# Side-chain swaps in an antibody Fv designed against a phage protein

The target is a phage protein: MTETTQNTDNLLDLTKITEPFDLATALHYMKENGEFIRCKNASNDFYMYRDVQKRPVVINGRRQFKDVETVWAFNQWGGTTTTINVTDLFNQEFYIMKFDAEGNPNWADPSSEHRE

The starting Fv, with heavy chain (HC) and light chain (LC) each numbered sequentially: VH: QVQLVQSGAEVKKPGSSVKVSCKASGGSISDFGISWVRQAPGQGLEWMGWINLINGKINYAQKFQGRVIITADESSNTAYMELNSLKSEDTAVYYCAKDFDIDSGGGYPGEYIILDIWGQGTMVTVSS VL: DIVLTQTPLSLPVSLGDQASISCRSSQSDERRRRRQVRHWYLQKPGQSPKLLIYKESKRFSGVPDRFSGSGSGTDFTLKISRVEAEDLGVYFCSQSVIFKSLTFGAGTKLELK

Predicted complex (target, then binder):
Amino acid sequence: MTETTQNTDNLLDLTKITEPFDLATALHYMKENGEFIRCKNASNDFYMYRDVQKRPVVINGRRQFKDVETVWAFNQWGGTTTTINVTDLFNQEFYIMKFDAEGNPNWADPSSEHRE
Amino acid sequence: QVQLVQSGAEVKKPGSSVKVSCKASGGSISDFGISWVRQAPGQGLEWMGWINLINGKINYAQKFQGRVIITADESSNTAYMELNSLKSEDTAVYYCAKDFDIDSGGGYPGEYIILDIWGQGTMVTVSS
Amino acid sequence: DIVLTQTPLSLPVSLGDQASISCRSSQSDERRRRRQVRHWYLQKPGQSPKLLIYKESKRFSGVPDRFSGSGSGTDFTLKISRVEAEDLGVYFCSQSVIFKSLTFGAGTKLELK
Repeated sequence: MTETTQNTDNLLDLTKITEPFDLATALHYMKENGEFIRCKNASNDFYMYRDVQKRPVVINGRRQFKDVETVWAFNQWGGTTTTINVTDLFNQEFYIMKFDAEGNPNWADPSSEHRE
Repeated sequence: QVQLVQSGAEVKKPGSSVKVSCKASGGSISDFGISWVRQAPGQGLEWMGWINLINGKINYAQKFQGRVIITADESSNTAYMELNSLKSEDTAVYYCAKDFDIDSGGGYPGEYIILDIWGQGTMVTVSS
Repeated sequence: DIVLTQTPLSLPVSLGDQASISCRSSQSDERRRRRQVRHWYLQKPGQSPKLLIYKESKRFSGVPDRFSGSGSGTDFTLKISRVEAEDLGVYFCSQSVIFKSLTFGAGTKLELK
């Protein structure tokens, strides 16, 4: 049986996403397009991604695997969490999180473009 | 400096399971990730999966999903890899290896799997 | 799935030669966003692999500066400016996908002519 290709066929054309977007759009990009989503405001700067992992559990004395869907958030100092305050999500502007040529998160101001 | 010492060689029959241990010293397993990588005789390296207590992630390579269980015991500073339903093609040297981004070039440690310290390897032979 | 193709599979050299090993990643949906990076490992006979180059071009601690890594797009190269006897062994390229996975190439054996 052929395994379903991940949402790699749904890659966004990032050249067409030049403005920040709302939470509904951010969630759609994360779920359907596999994007990493940045939230930046006066108090916060972090990015999120959606991950699906198979985690071992014990049911009736036997090890089984359960799919666990988790959203991870990261800040520029290495902080990570799966607990995201709703106030960090409502009425916020979201951006596609960009990564530099070395694969590092690019924390530059998302409203500006710089040649790399 | 962190060192990883693995359990000894094992001979197993097809259909059985093996559990290989990887004891860390010189650092806490809570501070880095552990990957498991195998190498069949005369062949290349094959990543099996990863456990990282820093960010709470456990991932398995698709090939091994459903047969491999990777765990860690912080009190003994030891990681484990269990491979079930063994077949003759599972005959290989099994390595544990520590991941860590030790440079200050940006990025959070554990974002990418980079294997800086390797255990000595554990030969697992599966024969009838 | 990502496949890494190393060329050549065997590279005979004389000591003092320059050596170059290529690694090509199959088509990857994440290359445009730089959410994946490449590394190089050396395995000498009878030993565990050792990290040489990480995140494309950074030398791991203790690795001599005769080793250099570079890459563009799907192509990635390890160069050794002057091969020494201690450099002989099997070189593996690898590719990490952010938070997810690691893949290895098949290996290139660097050996004396």

All structures and all changes in binding come from computation, not measurement.

## Trial 1

The CDR-H3 swaps HC G107L and HC Y112P are predicted to be very harmful. HC Y112 originally rests against target G103 and hydrogen-bonds to its backbone, while HC G107 grazes target N104 and P105. The variant cannot be placed reliably. Proline removes the phenol and both swaps restrict the backbone, so lost contact or a distorted loop could be responsible.

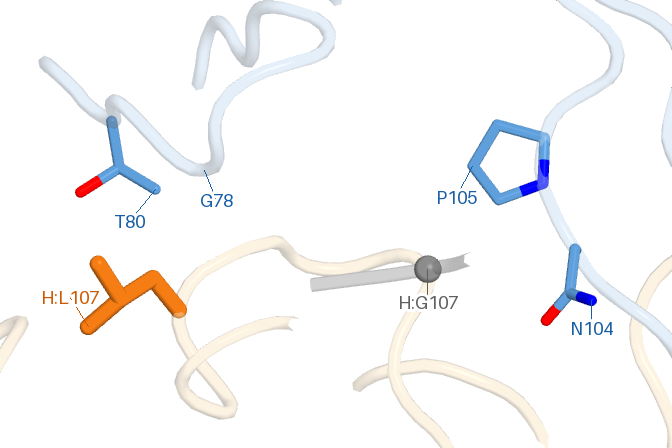
HC G107L overlaid on the parent pose near target G78, T80, N104 and P105, with the old side chain gray, the new one orange and target residues blue. Dashes in these pictures mark polar contacts in a single prediction; the text counts only contacts that most of the models share.

## Trial 2

Together, HC N55Y, HC Y108N and LC D29S are predicted to be harmless, but bring no gain and are not kept. In CDR-H2, HC Y55 retains target W72 and reaches T80. HC N108 trades target G78 and T80 for F74, and LC S29 gives up a faint touch on target L11. Elsewhere, LC R32 gains a salt bridge to target D9 and HC E111 loses its hydrogen bond to target Y47. These changes may cancel.

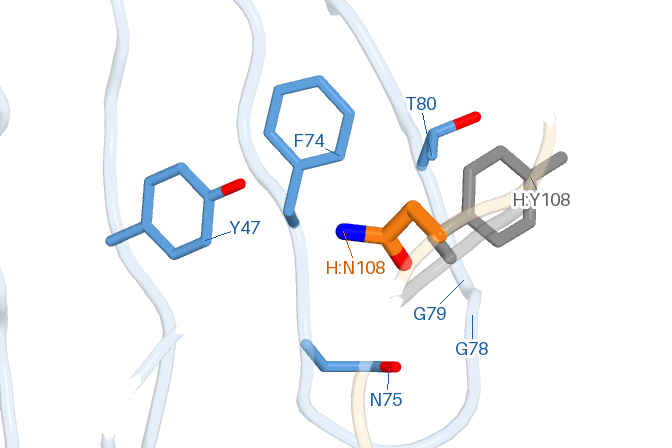
HC Y108N beside target Y47, F74, G78 and T80.

## Trial 3

HC K57Y with LC F99I is expected to hurt badly. In CDR-H2, HC K57 pairs with target D51, hydrogen-bonds to Y49 and lies against W72. In CDR-L3, LC F99 sits among target F36, Y47, Y49 and F74. No dependable pose emerges, but tyrosine lacks lysine's charge, and isoleucine may fill the aromatic cluster poorly.

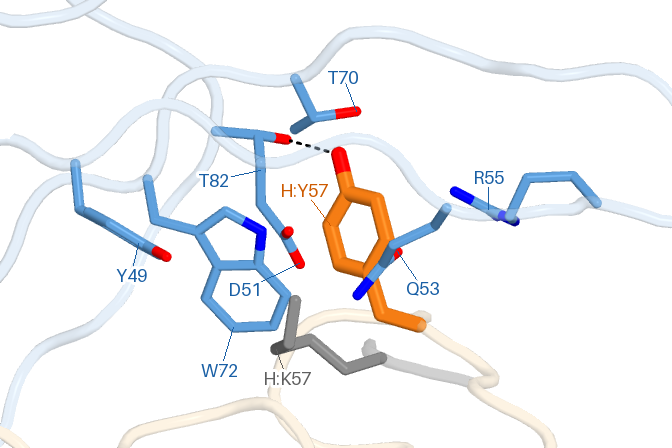
HC K57Y with target Y49, D51 and W72.

## Trial 4

The variant carrying HC Y112F, LC R32L and LC R34N is far inferior by the score. In the parent sequence, LC R34 of CDR-L1 lies along target F99, D100 and A101, whereas LC R32 has no stable partner. The new contacts are uncertain. Removing positive charge near an acidic stretch could matter, as could losing the HC Y112 hydroxyl beside target G103.

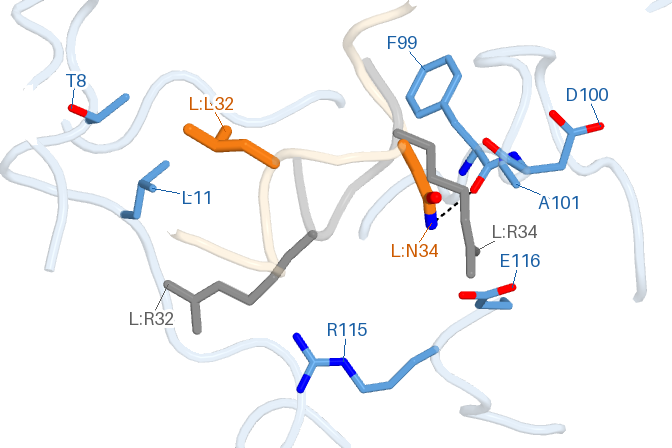
LC R34N and LC R32L with target L11, F99, D100 and A101.

## Trial 5

HC G56S in CDR-H2 and LC V37Y in CDR-L1 are predicted to be severely damaging as a pair. The glycine has no lasting contact, and the valine only brushes target E102 and G103. With no trustworthy pose for the variant, the contacts leave this loss unexplained.

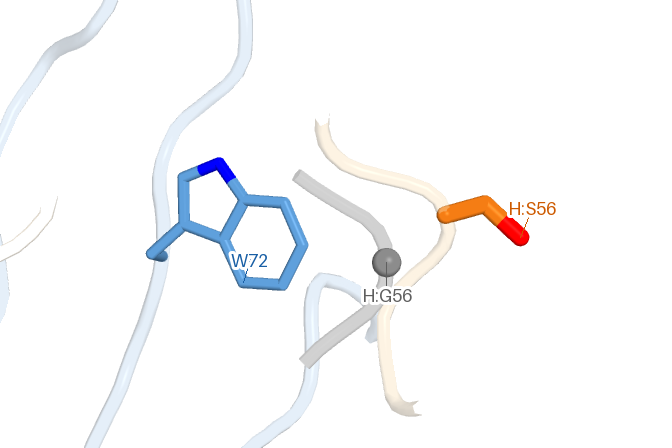
HC G56S, superimposed on the parent pose, near target W72.

## Trial 6

Combining HC K57R, LC K58Y and LC I98R is predicted to be harmful. HC R57 keeps the salt bridge to target D51 but leaves Y49 and W72. In CDR-L2, LC Y58 replaces a salt bridge to target E102 with a hydrogen bond and packing. LC R98 still meets target F36 and F99, adding hydrogen bonds to Y47 and the G103 backbone. The pose shifts, however, and LC R33 loses its salt bridge to target E35. The new bonds apparently fail to repay these losses.

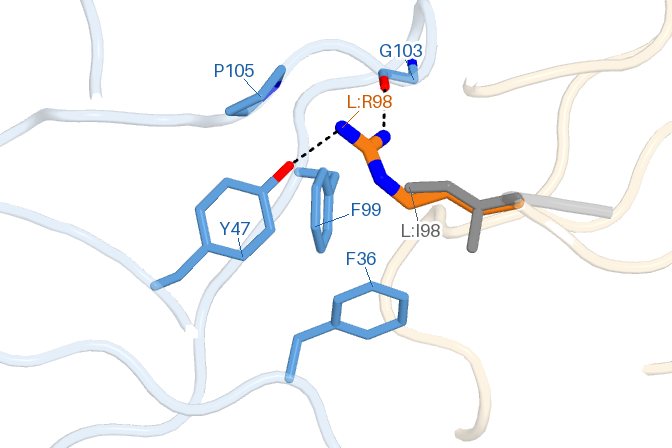
LC I98R among target F36, Y47, F99 and G103.

## Trial 7

A large penalty is expected from HC N55W with HC K57I, a pair predicted to be very damaging. Both original CDR-H2 residues touch target W72, and the lysine also engages target Y49 and D51. The variant's placement is unresolved; a bulky indole near a β-branched side chain may crowd this surface.

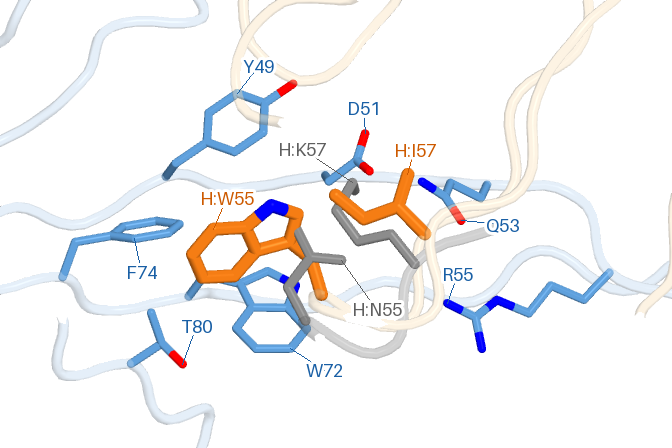
HC K57I and HC N55W around target Y49, D51, W72 and T80.

## Trial 8

HC K57R, HC Y108I and LC R35E are together expected to hurt. LC R35 normally forms a salt bridge with target E35, hydrogen-bonds to the G34 backbone and covers F36 and F99. Glutamate would face a like charge, making repulsion plausible. No reliable pose confirms this, and either HC swap could contribute.

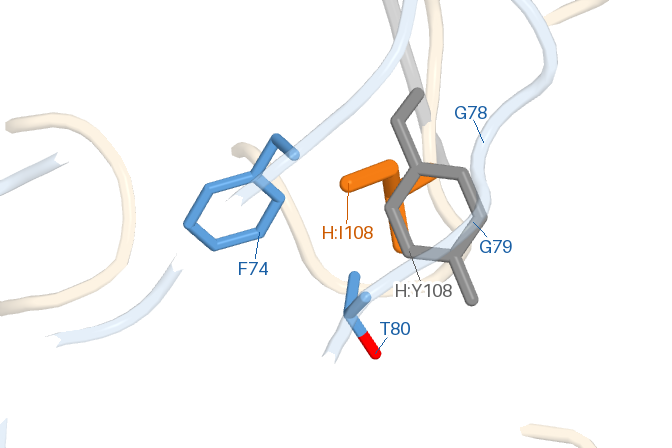
HC Y108I laid over the parent pose beside target F74, G78 and T80.

## Trial 9

By the score, HC Y112S with LC D29Y is greatly inferior. Serine is probably too short to reproduce the tyrosine's contact with target G103, while LC Y29 adds bulk where aspartate only skims target L11. Neither explanation can be checked, since the variant has no settled pose.

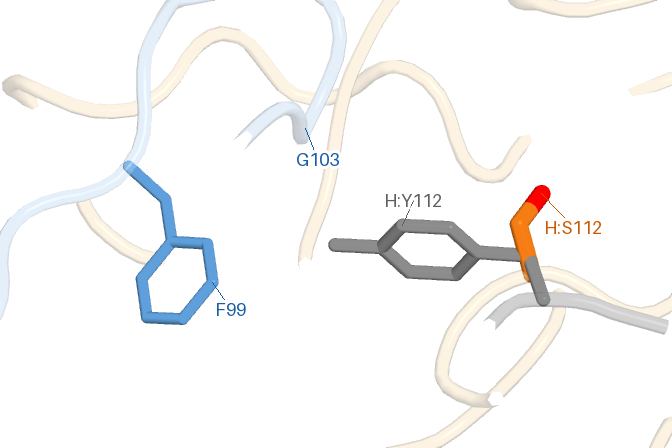
HC Y112S on the parent pose, with target F99 and G103.

## Trial 10

HC N59D plus HC Y112M is predicted to be damaging. Aspartate puts a charge where a CDR-H2 amide hydrogen-bonds to target Q53, and methionine has no hydroxyl to offer target G103. The pose is again uncertain. Every variant lacking HC Y112 has fared poorly, which suggests that it matters, although each carries other swaps.

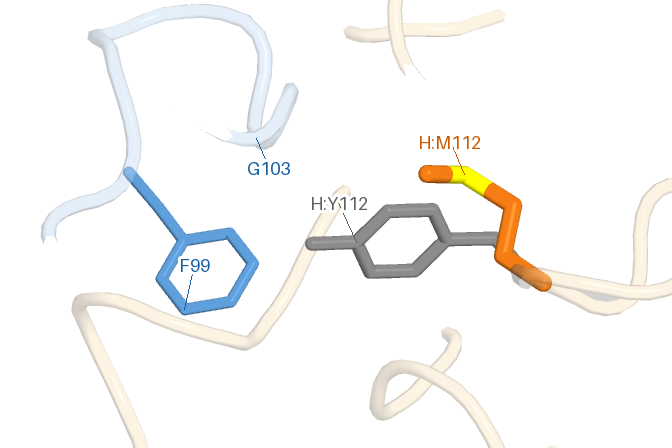
HC Y112M overlaid on the parent pose near target F99 and G103.

## Trial 11

HC K57M with HC Y108F is predicted to be helpful, and this variant becomes the parent sequence. Methionine gives up the lysine's polar bonds and lies against target Y49 and W72. HC F108 keeps target G78 and T80 and adds F74. The backbones of HC I58 and G106 gain hydrogen bonds to target R55 and W107, respectively, while HC Q65 leaves target K54 and HC E111 loses its bond to target Y47.

A flexible, unbranched, nonpolar side chain may suit the aromatic surface facing HC 57, and the salt bridge to target D51 appears dispensable. Neither swap can be credited alone.

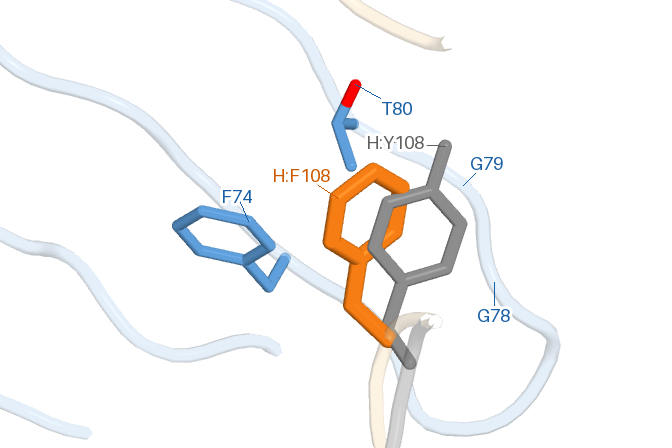
HC Y108F beside target F74, G78, G79 and T80.

## Trial 12

HC F108Y, HC E111L and LC F99H are jointly predicted to be advantageous, and all are carried forward. Where HC E111 made only glancing contacts, leucine settles against target F74 and P105, plausibly a better match for nonpolar rings. LC H99 loses target F36 but stays against Y47, Y49 and F74, and its imidazole hydrogen-bonds to Y47.

The restored HC Y108 rests on target G78, so phenylalanine is not required there. HC Q65 and LC R32 gain hydrogen bonds to the target backbone at K54 and N33, respectively, while HC N55 leaves target W72 and HC G106 loses its bond to target W107.

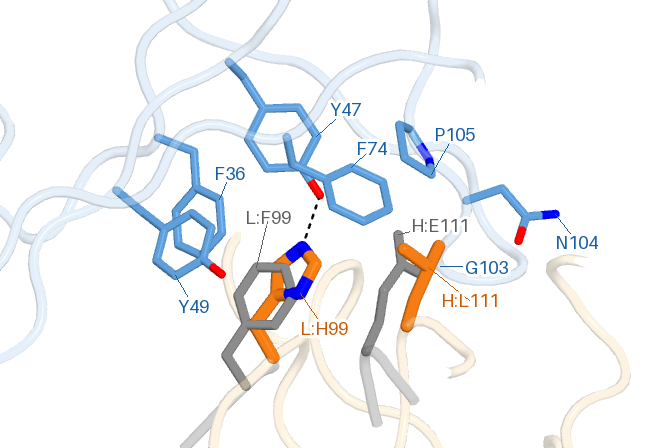
LC F99H and HC E111L among target F36, Y47, Y49, F74 and P105.

## Trial 13

Against the new parent sequence, HC Y108T with LC K55N is inferior by the score. HC Y108 had rested on target G78, and LC K55 in CDR-L2 had hydrogen-bonded to target N104. Neither replacement holds a contact, probably because both are too short.

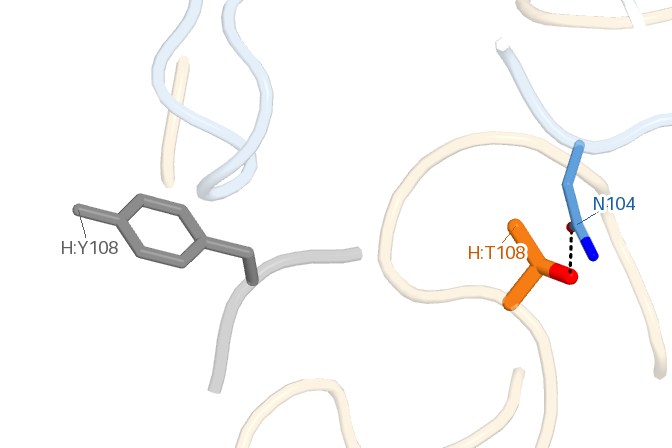
HC Y108T near target N104, with the parent binder laid onto the new pose.

## Trial 14

HC L111A and LC R31K are predicted to be tolerated, leaving the parent sequence as it is. Alanine loses target F74 and P105. Lysine gives up the arginine's hold on target L14, E35 and the L12 backbone, and merely grazes D9 and L11. Meanwhile HC M57 reaches target F74, and HC Y108 reaches target P105 and the N75 backbone, so neighbours may compensate.

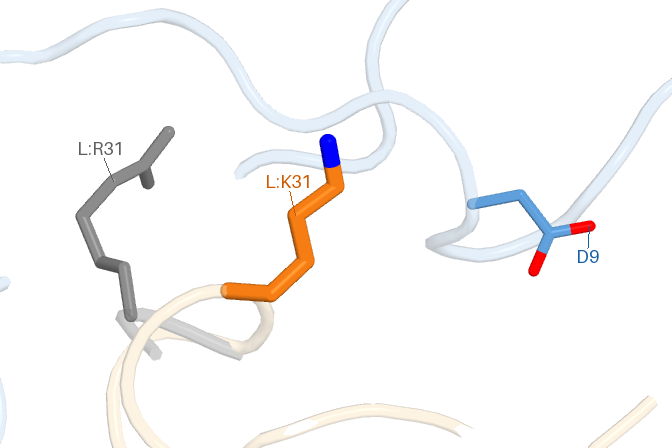
LC R31K near target D9, with the parent binder superimposed on the new pose.

## Trial 15

The CDR-H3 swaps HC I102P and HC G107R are expected to help, and both enter the parent sequence. Position 102 has no stable target contact before or after, and HC R107 only brushes target W77 and G78. Direct contacts do not explain the gain. Adding proline and removing glycine might steady the loop.

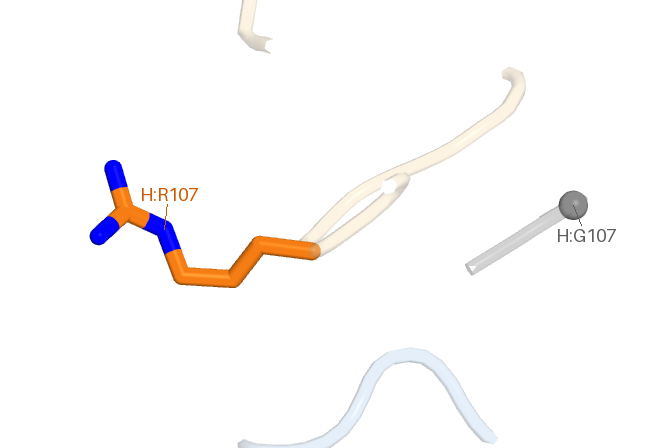
HC G107R, with the parent binder laid onto the new pose and no target residue near enough to draw.

## Trial 16

HC G56E, HC Y108F and LC K100N are predicted to be harmful in combination. In the current parent sequence, HC Y108 lies against target F74 and P105 and hydrogen-bonds to W107 and the Q76 backbone. Phenylalanine cannot make those bonds and moves to target W77 and G78. HC E56 and LC N100 make only marginal contacts, and LC K58 loses its salt bridge to target E102. Since HC Y108F was part of a helpful pair in trial 11, either the hydroxyl's value depends on the surrounding loop or the accompanying swaps cause the loss.

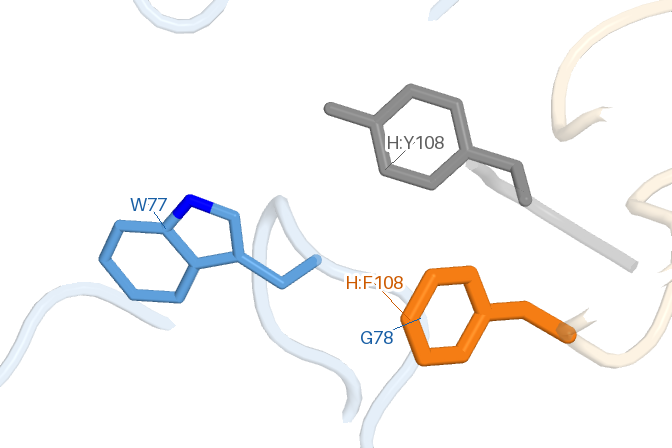
HC Y108F beside target W77 and G78, with the parent binder overlaid on the new pose.

## Trial 17

The set HC N59L, LC K55R and LC H99M is expected to hurt and is not kept. Leucine forfeits the hydrogen bond to target Q53. Methionine fits among target F36, Y49, W72 and F74 but loses the bond to Y47. LC R55 gains hydrogen bonds to target N104 and the E102 backbone, apparently too little to offset the polar contacts lost.

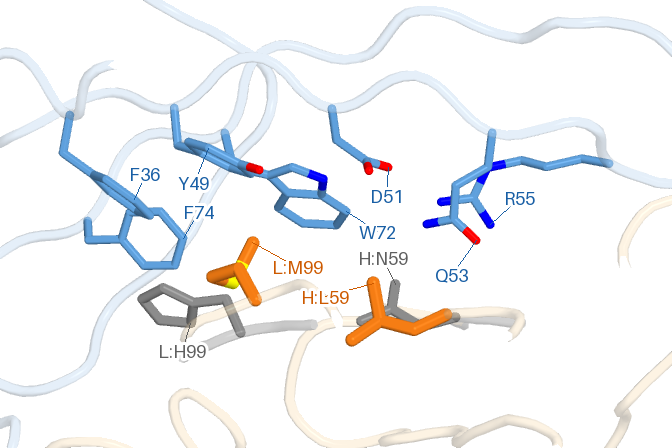
LC H99M and HC N59L with target F36, Y49, Q53, W72 and F74.

## The final design and what the target favors

The best design comes from trial 15 and is far superior to the start by the score. It carries HC K57M, I102P, G107R and E111L, together with LC F99H, and its interface is modelled with confidence.

Final sequence: VH: QVQLVQSGAEVKKPGSSVKVSCKASGGSISDFGISWVRQAPGQGLEWMGWINLINGMINYAQKFQGRVIITADESSNTAYMELNSLKSEDTAVYYCAKDFDPDSGGRYPGLYIILDIWGQGTMVTVSS VL: DIVLTQTPLSLPVSLGDQASISCRSSQSDERRRRRQVRHWYLQKPGQSPKLLIYKESKRFSGVPDRFSGSGSGTDFTLKISRVEAEDLGVYFCSQSVIHKSLTFGAGTKLELK

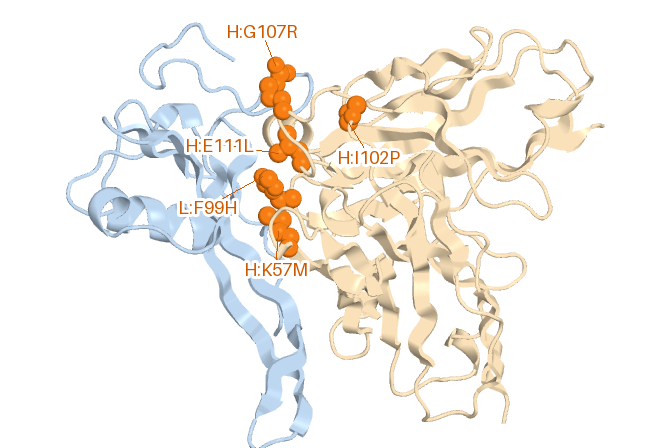
The final complex, with the target pale blue, the binder pale orange and side chains that differ from the start as orange spheres.

The predictions favor uncharged side chains on the target's aromatic surface: methionine at HC 57 against target Y49 and W72, histidine at LC 99 bonding to target Y47, and isoleucine at LC 98 against target F36 and F99. Near target F74 and P105, they favor tyrosine at HC 108 in the final loop and a nonpolar residue at HC 111, where alanine is tolerated in one combination. HC P102 and R107 are favored as a pair despite little direct contact.

Around this core, the models retain polar partners: HC N59 with target Q53, HC Y112 with target G103, and framework HC E82 with target R63. Positive side chains meet the target's acids, with LC R31 and R35 at target E35 and LC K58 at target E102, although LC R31 appears replaceable.

The predictions disfavor variants that replace HC Y112 or N59, reverse the charge at LC 35, remove the ring at LC 99, or put tyrosine, isoleucine or arginine at HC 57. They also disfavor enlarging HC G56 and LC V37 together. Because every trial combines swaps, each preference at a single position remains an inference.